Researcher: How can a nanobody grip a site where oily side chains lie beside charged ones that prefer water? That is the problem posed by basic phospholipase A2 BP-II from Protobothrops flavoviridis.

The target sequence is SLVQLWKMIFQETGKEAAKNYGLYGCNCGVGRRGKPKDATDSCCYVHKCCYKKVTGCNPKMDSYSYSWKNKAIVCGEKNPPCLKQVCECDKAVAICLRENLGTYNKKYTIYPKPFCKKADTC

The starting nanobody is EVQLLESGGGEVQPGGSLRLSCAASGFPIFLYLMSWYRQAPGKQREWVSYIGLFDIANYAESVKGRFTISRDNAKNTLYLQMSSLRAEDTAVYYCAKDDDDNYDYEDYDEHYVWGQGTLVTVKP

Predicted structure:
């Protein structure tokens, strides 16, 4: 679910997800994909493409199980297949955002998304 | 079925105020980027404002300080409070839902679900 995604992002980055990533660039947060502005935005682009591959559940509403073990996100083995896919999508973006904190650009935190160029096909 | 229905348009004098409403059905608006656009006669549709998660909003420069986007999640309704209206604000106003389930479309505008629009006329 979105709540679990926000928690994972905080666990990996130390940043509150809604404030820092809820409207970042062309791809982070709610809304359609756009041409990424930077590496952080590219993480979110890939995440939206990851969600596109998911069928049979609602990534925003449905909760999966996961744990925080040894400073790492571990998706539960007993998740239904669809929810395991969602959990892995969310884990991947949280890690990607952490890895790209060094180039996080405050000018993109609340980006005027309608000015985004069309994204490539996933 | 996803539907958006705008209301609240009408005629106003310059400097006046109007509140537009957009009733949404078929989806919970709090999970999506919701937007207002407008189209004046003979011009292209232009972005006015959006509202995202936790009611974080952004505005076109031409309307900053005069327009306020908001929503009521219990009524599943989006609003645009317009004040200090000018002749150049005359347009058909549309609410839009970003349809992020359609990632394969090549036309960027096809990723939005649109309402039918509501006319705002600011008298000269």
């Amino acid at each position: 679910s979105l709540v679990q995604l926000w928690k994972m992002i905080f666990q990996e980055t130390g940043k509150e997800a809604a404030k820092n990533y809820g409207l970042y660039g062309c791809n982070c947060g709610v809304g359609r994909r756009g041409k990424p502005k930077d590496a952080t935005d590219s993480c979110c682009y890939v995440h939206k493409c990851c969600y596109k591959k998911v069928t049979g559940c609602n990534p925003k509403m449905d909760s999966y199980s996961y744990s925080w073990k040894n400073k790492a996100i571990v998706c539960g083995e007993k998740n239904p297949p669809c929810l395991k896919q969602v959990c892995e999508c969310d884990k991947a973006v949280a890690i990607c955002l952490r890895e790209n904190l060094g180039t996080y650009n405050k000018k993109y935190t609340i980006y005027p998304k309608p000015f985004c160029k069309k994204a490539d096909t996933c | 079925e996803v539907q958006l229905l705008e209301s609240g348009g009408g005629e106003v004098q310059p400097g006046g105020s109007l509140r537009l409403s957009c009733a949404a059905s078929g989806f919970p608006i709090f999970l999506y980027l919701m937007s207002w656009y407008r189209q004046a006669p003979g011009k292209q549709r232009e972005w006015v404002s959006y509202i995202g998660l936790f009611d974080i909003a952004n505005y076109a420069e031409s309307v900053k300080g005069r327009f306020t986007i908001s929503r009521d999640n219990a009524k599943n309704t989006l609003y645009l409070q317009m004040s200090s209206l000018r002749a150049e604000d005359t347009a058909v106003y549309y609410c839009a839902k970003d349809d992020d389930d359609n990632y394969d479309y090549e036309d960027y505008d096809e990723h939005y679900v649109w309402g039918q629009g509501t006319l705002v006329t600011v008298k000269p």

Modeller: Structures and binding effects here all come from computation, with an interface score standing in for measurement. Numbering runs sequentially along each chain, without an antibody scheme.

Researcher: What does G52W do in the binder's CDR2?

Modeller: The start has no reliable pose, so Gly52 has no assignable contacts. The candidate scores below it. Its placement is also uncertain, leaving the loss unexplained, and glycine stays.

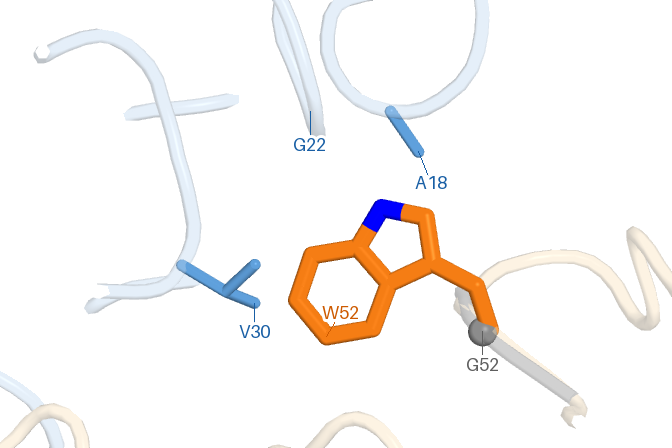
G52W near target Ala18, Gly22 and Val30 (blue), with the old binder laid onto the new pose, the old side chain gray and the new orange. Throughout, dashed lines are the polar contacts of just the one model drawn; some don't hold up in repeat predictions, and the text doesn't count them.

Researcher: And I56L, in the same loop?

Modeller: Ile56 likewise has no dependable contacts. This substitution is predicted to boost binding and is kept. The binder now takes a defined position, with Leu56 against target Leu23. Moving the side chain's branch outward may improve that hydrophobic fit.

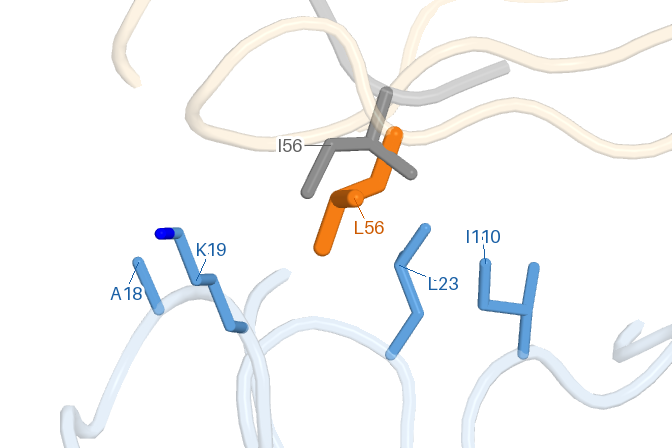
I56L with target Ala18, Lys19, Leu23 and Ile110.

Researcher: Suppose L31Y and Y32E in CDR1 join Y103F in CDR3.

Modeller: Binder Leu31 makes a backbone hydrogen bond to target Lys60 and touches Met61. Tyr32 grazes target Val30 and Lys60, while Tyr103 lies against target Arg33 with a backbone hydrogen bond. The predicted effect is negative, so all three are dropped. No reliable pose remains to show which is responsible.

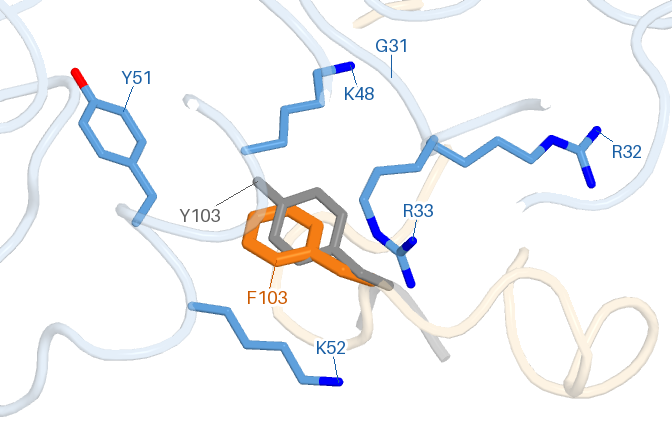
Y103F with target Gly31, Arg32, Arg33, Lys48, Tyr51 and Lys52.

Researcher: What about D98W in CDR3?

Modeller: Asp98 rests against target Gly31 and Arg32, forming a salt bridge with the arginine. The candidate scores far below the best design so far. It cannot be placed confidently, plausibly because a bulky neutral ring replaces a compact charge partner.

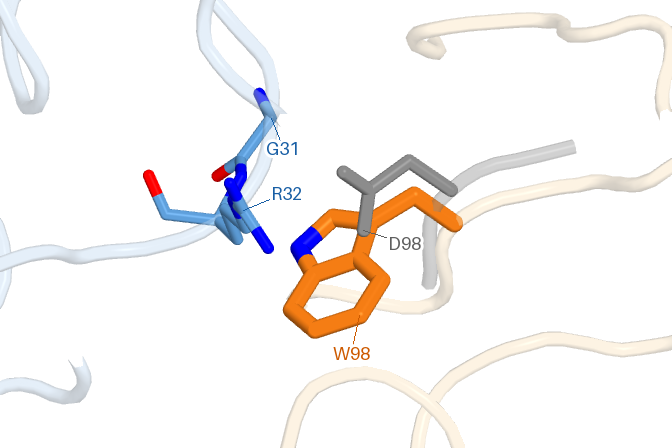
D98W with target Gly31 and Arg32.

Researcher: How do D100E, Y103D and Y108E fare together?

Modeller: Binder Asp100 pairs with target Lys60 and hydrogen-bonds to the backbone of Gly31. Tyr103 and Tyr108 lean on target Arg33 and Arg32 respectively, each with a backbone hydrogen bond. This is a better predicted binder, and all three carry forward. Glu100 keeps the same partners, Asp103 forms salt bridges with target Arg33 and Lys52, and Glu108 forms one with Arg32. Elsewhere, binder Leu56, Asp101 and Tyr105 gain contacts, while Tyr112 loses its packing against target Arg32. Matching acids to this basic patch probably helps, though no substitution is isolated.

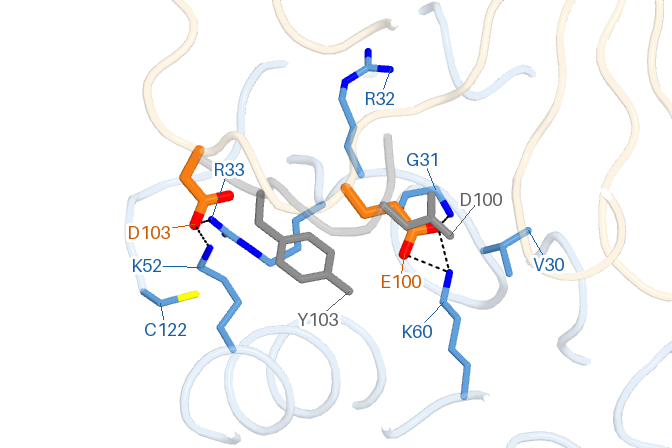
D100E and Y103D with target Gly31, Arg32, Arg33, Lys52 and Lys60.

Researcher: What happens with A57T, N58G and E100D?

Modeller: Ala57 brushes target Leu23 and Ile110, Asn58 hydrogen-bonds to that isoleucine's backbone, and Glu100 engages target Gly31 and Lys60. The combination is predicted to be harmful and is set aside. Gly58 and Asp100 both lose hydrogen bonds to the target backbone, and binder Leu53 leaves target Trp6. Any of these losses could matter, although the Lys60 salt bridge survives.

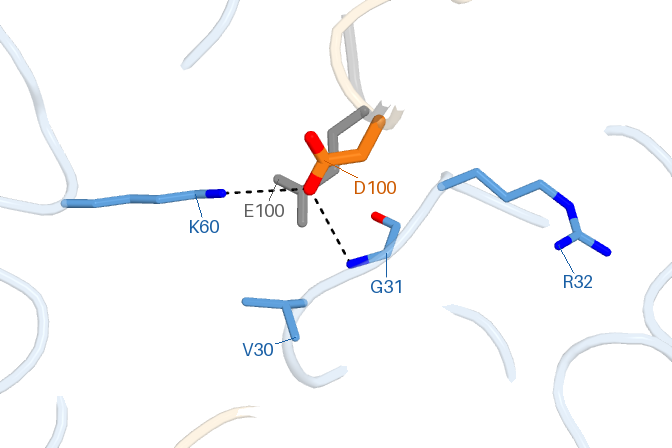
E100D with target Val30, Gly31, Arg32 and Lys60.

Researcher: And G52W on the current design?

Modeller: Here Gly52 just reaches target Val30. Tryptophan is predicted to diminish binding greatly. The pose becomes uncertain, and the two results at this position suggest there is little room for a large ring.

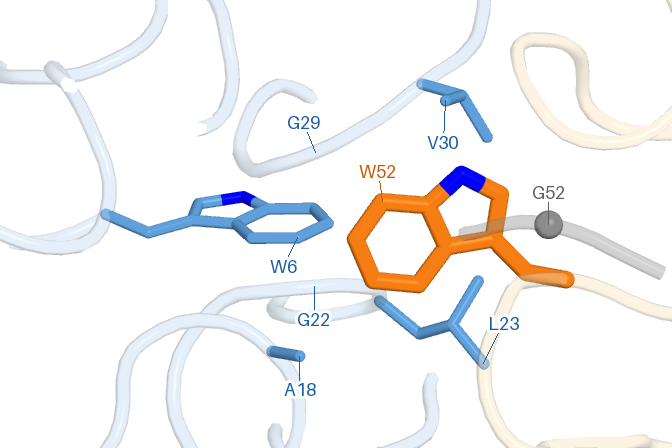
G52W with target Trp6, Ala18, Gly22, Leu23, Gly29 and Val30.

Researcher: What of P28T, E100D and H111R?

Modeller: Binder Pro28 has no consistent contact, Glu100 holds target Gly31 and Lys60, and His111 hydrogen-bonds to target Arg32. The candidate scores below the best design so far. Thr28 also finds no steady partner, Asp100 retains only its salt bridge, and Arg111 puts positive charge beside target Arg32. Repulsion and the shorter acid may both contribute.

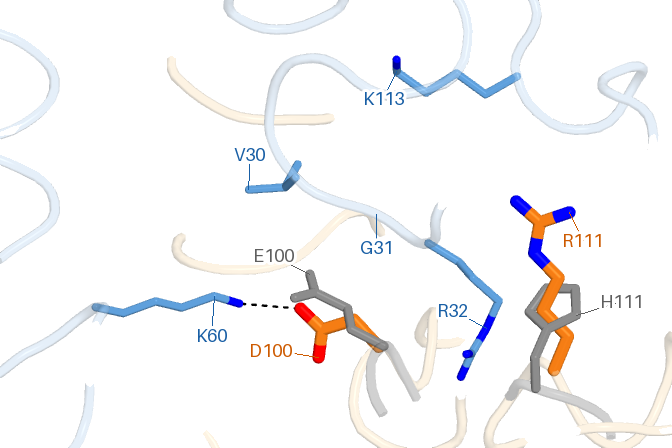
E100D and H111R with target Gly31, Arg32, Lys60 and Lys113.

Researcher: How does D98Q compare?

Modeller: Asp98 now touches target Gly31 and engages Arg32 through both a salt bridge and a hydrogen bond to its backbone. Glutamine makes a poorer predicted binder, so aspartate stays. The hydrogen bond persists, but the salt bridge and some packing disappear. Together with the tryptophan result, this suggests that the negative charge matters.

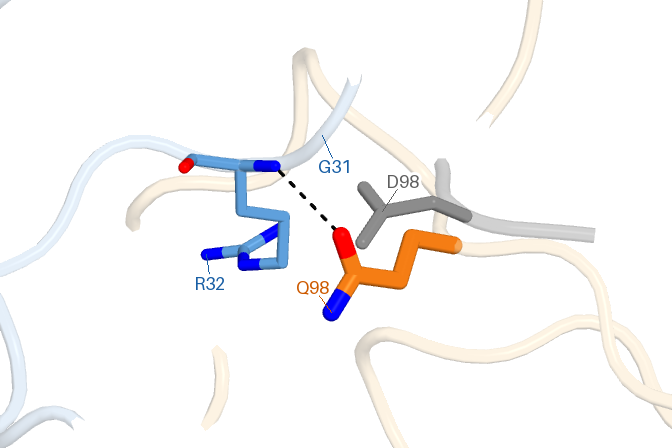
D98Q with target Gly31 and Arg32.

Researcher: Take L56F, Y105F and E108R together.

Modeller: Leu56 sits on target Gly22 and Leu23, Tyr105 hydrogen-bonds with target Arg32 and Lys118, and Glu108 pairs with the same arginine. The predicted effect is strongly negative, and none is kept. Phe56 contacts target Ala18, Lys19 and Leu23, Phe105 only skims target Lys118, and Arg108 turns to target Pro114. Losing two partners of Arg32 is a likely cost, though the larger ring at 56 may add to it.

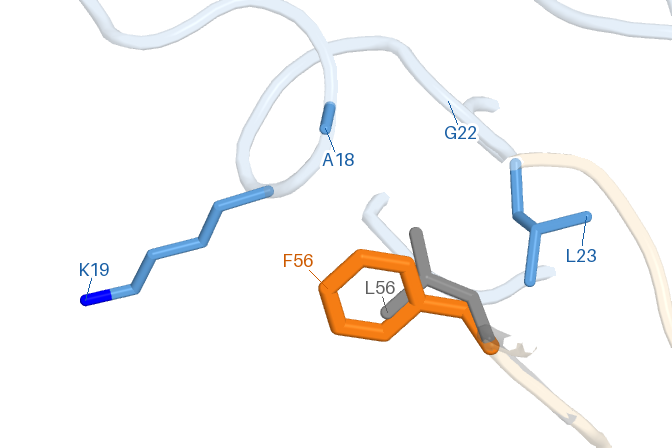
L56F with target Ala18, Lys19, Gly22 and Leu23.

Researcher: What does D101E change?

Modeller: Asp101 makes a backbone hydrogen bond to target Lys52. The substitution is predicted to be harmless but brings no clear gain, so it is not adopted. Glu101 forms a salt bridge with that lysine instead, perhaps an even trade.

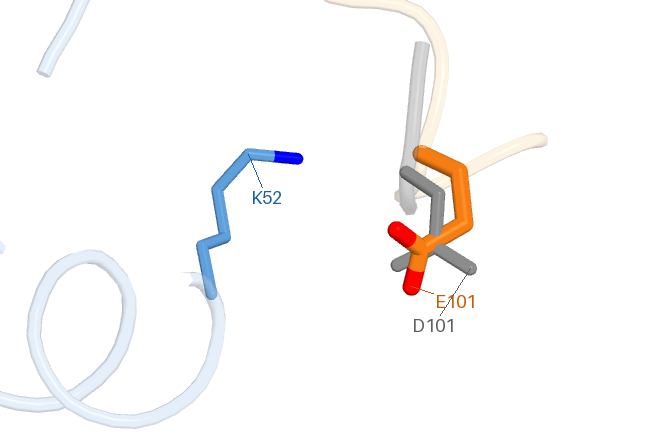
D101E with target Lys52.

Researcher: And L56W alone?

Modeller: Leu56 still covers target Gly22 and Leu23. The change is predicted to diminish binding, and leucine stays. Trp56 reaches target Lys19, Leu23 and Ile110 but gives up Gly22. Since leucine also outranks isoleucine, shape seems more important here than hydrophobic bulk.

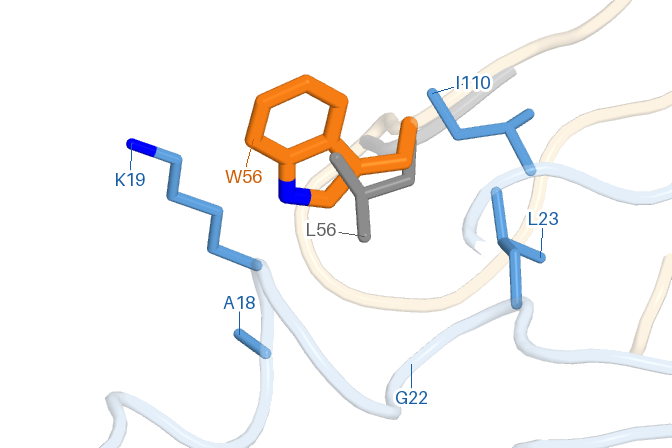
L56W with target Ala18, Lys19, Gly22, Leu23 and Ile110.

Researcher: What follows from P28M, D98Y and D103W?

Modeller: Pro28 lacks a steady partner, Asp98 pairs with target Arg32, and Asp103 with target Arg33 and Lys52. This is a much poorer predicted binder and is discarded. Met28 touches target Met61, Tyr98 lies on target Gly31 and Arg32, and Trp103 on target Arg33 and Lys48. Such packing probably cannot replace the lost salt bridges, even with binder Asp104 picking up target Lys52.

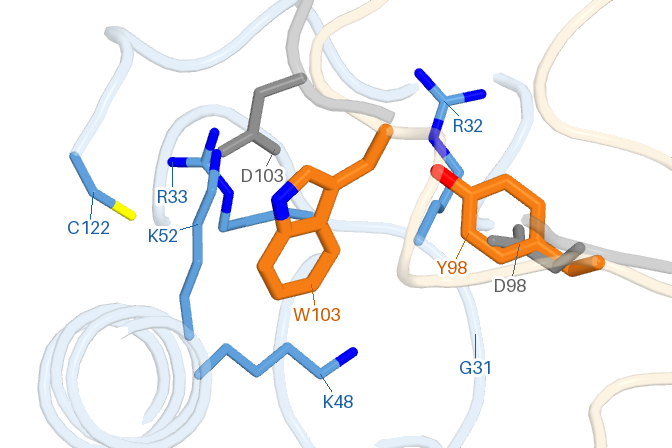
D103W and D98Y with target Gly31, Arg32, Arg33, Lys48 and Lys52.

Researcher: How about Y50M in CDR2?

Modeller: Tyr50 contacts target Leu23, Pro112, Lys113 and Pro114, and hydrogen-bonds to the backbone of target Tyr111. The candidate scores above the best design so far and replaces it. Met50 keeps only Pro112 and Lys113. Binder Leu33 gains target Lys113, while binder Trp47 and Asn58 lose some packing. A flexible side chain might let the surfaces settle together, but the contacts alone do not explain the gain.

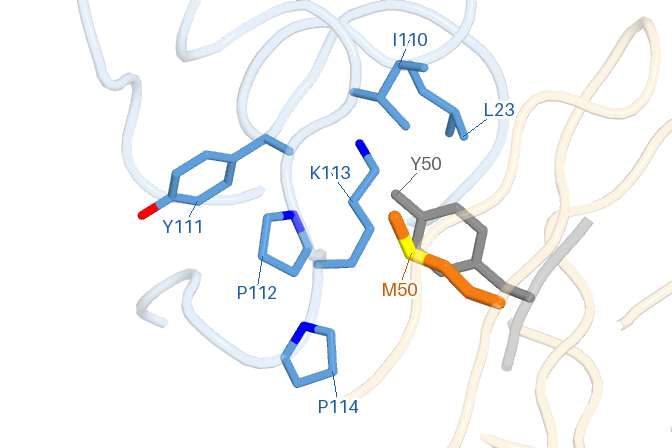
Y50M with target Leu23, Ile110, Tyr111, Pro112, Lys113 and Pro114.

Researcher: What does A57F do on that background?

Modeller: Ala57 has only glancing contact with target Leu23 and Ile110. Phenylalanine is predicted to be harmful, so alanine remains. The ring makes the same faint contacts, leaving the cause unclear.

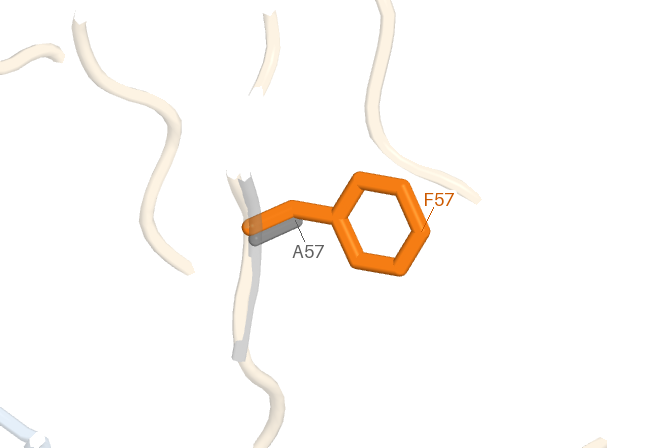
A57F, with no target residue close enough to be drawn.

Researcher: And Y112F in CDR3?

Modeller: Binder Tyr112 hardly reaches target Arg32. The candidate scores about level with the best design so far, which is retained. Phe112 is equally peripheral, suggesting that the hydroxyl contributes little.

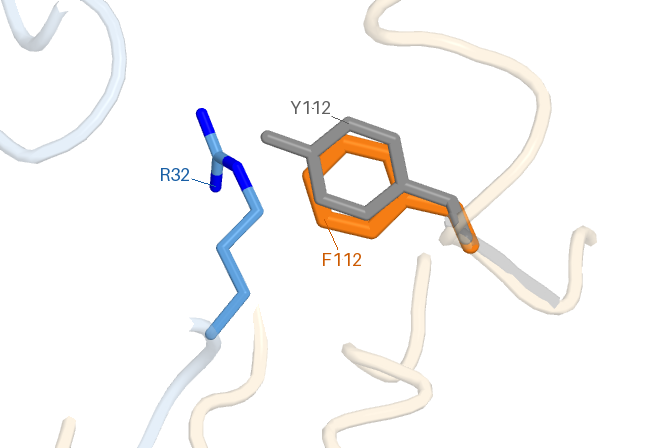
Y112F with target Arg32.

Researcher: Which design ranks highest overall?

Modeller: The one carrying Y50M, I56L, D100E, Y103D and Y108E. It scores far above the start, with a moderately confident predicted interface.

Its sequence is EVQLLESGGGEVQPGGSLRLSCAASGFPIFLYLMSWYRQAPGKQREWVSMIGLFDLANYAESVKGRFTISRDNAKNTLYLQMSSLRAEDTAVYYCAKDDEDNDDYEDEDEHYVWGQGTLVTVKP

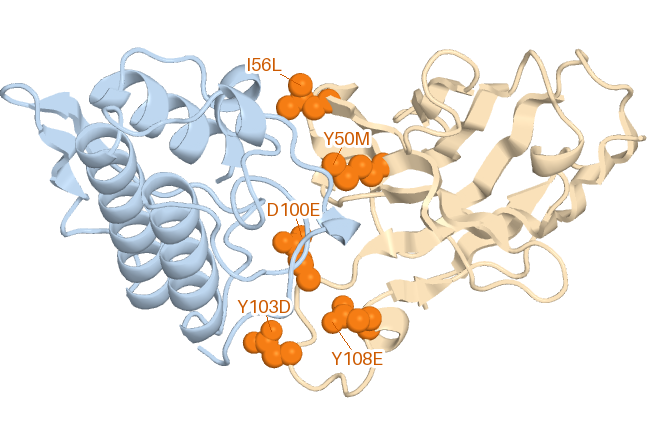
The whole final complex, with the target pale blue, the binder pale orange and side chains that differ from the start as orange spheres.

Researcher: What does this target want from a binder?

Modeller: The predictions favor an acidic CDR3 facing the basic patch. Binder Asp98 and Glu108 pair with target Arg32, Asp103 with target Arg33 and Lys52, and Glu100 with target Lys60. Binder His111 adds a hydrogen bond to target Arg32. Asp98 has the clearest individual support, since the other three acids are compared only in combinations.

They also favor well-fitted hydrophobic side chains in CDR2: Leu56 on target Gly22 and Leu23, and Met50 on target Pro112 and Lys113. In the modelled complex, binder Leu53 and Phe54 cover target Trp6, binder Leu31, Leu33 and Trp47 extend the packing, and Asn58 hydrogen-bonds to the backbone of target Ile110.

The predictions argue against large rings at binder positions 52, 56 and 57, against removing the charge at 98 and, more tentatively, against arginine at 108 or 111, where the binder faces target Arg32.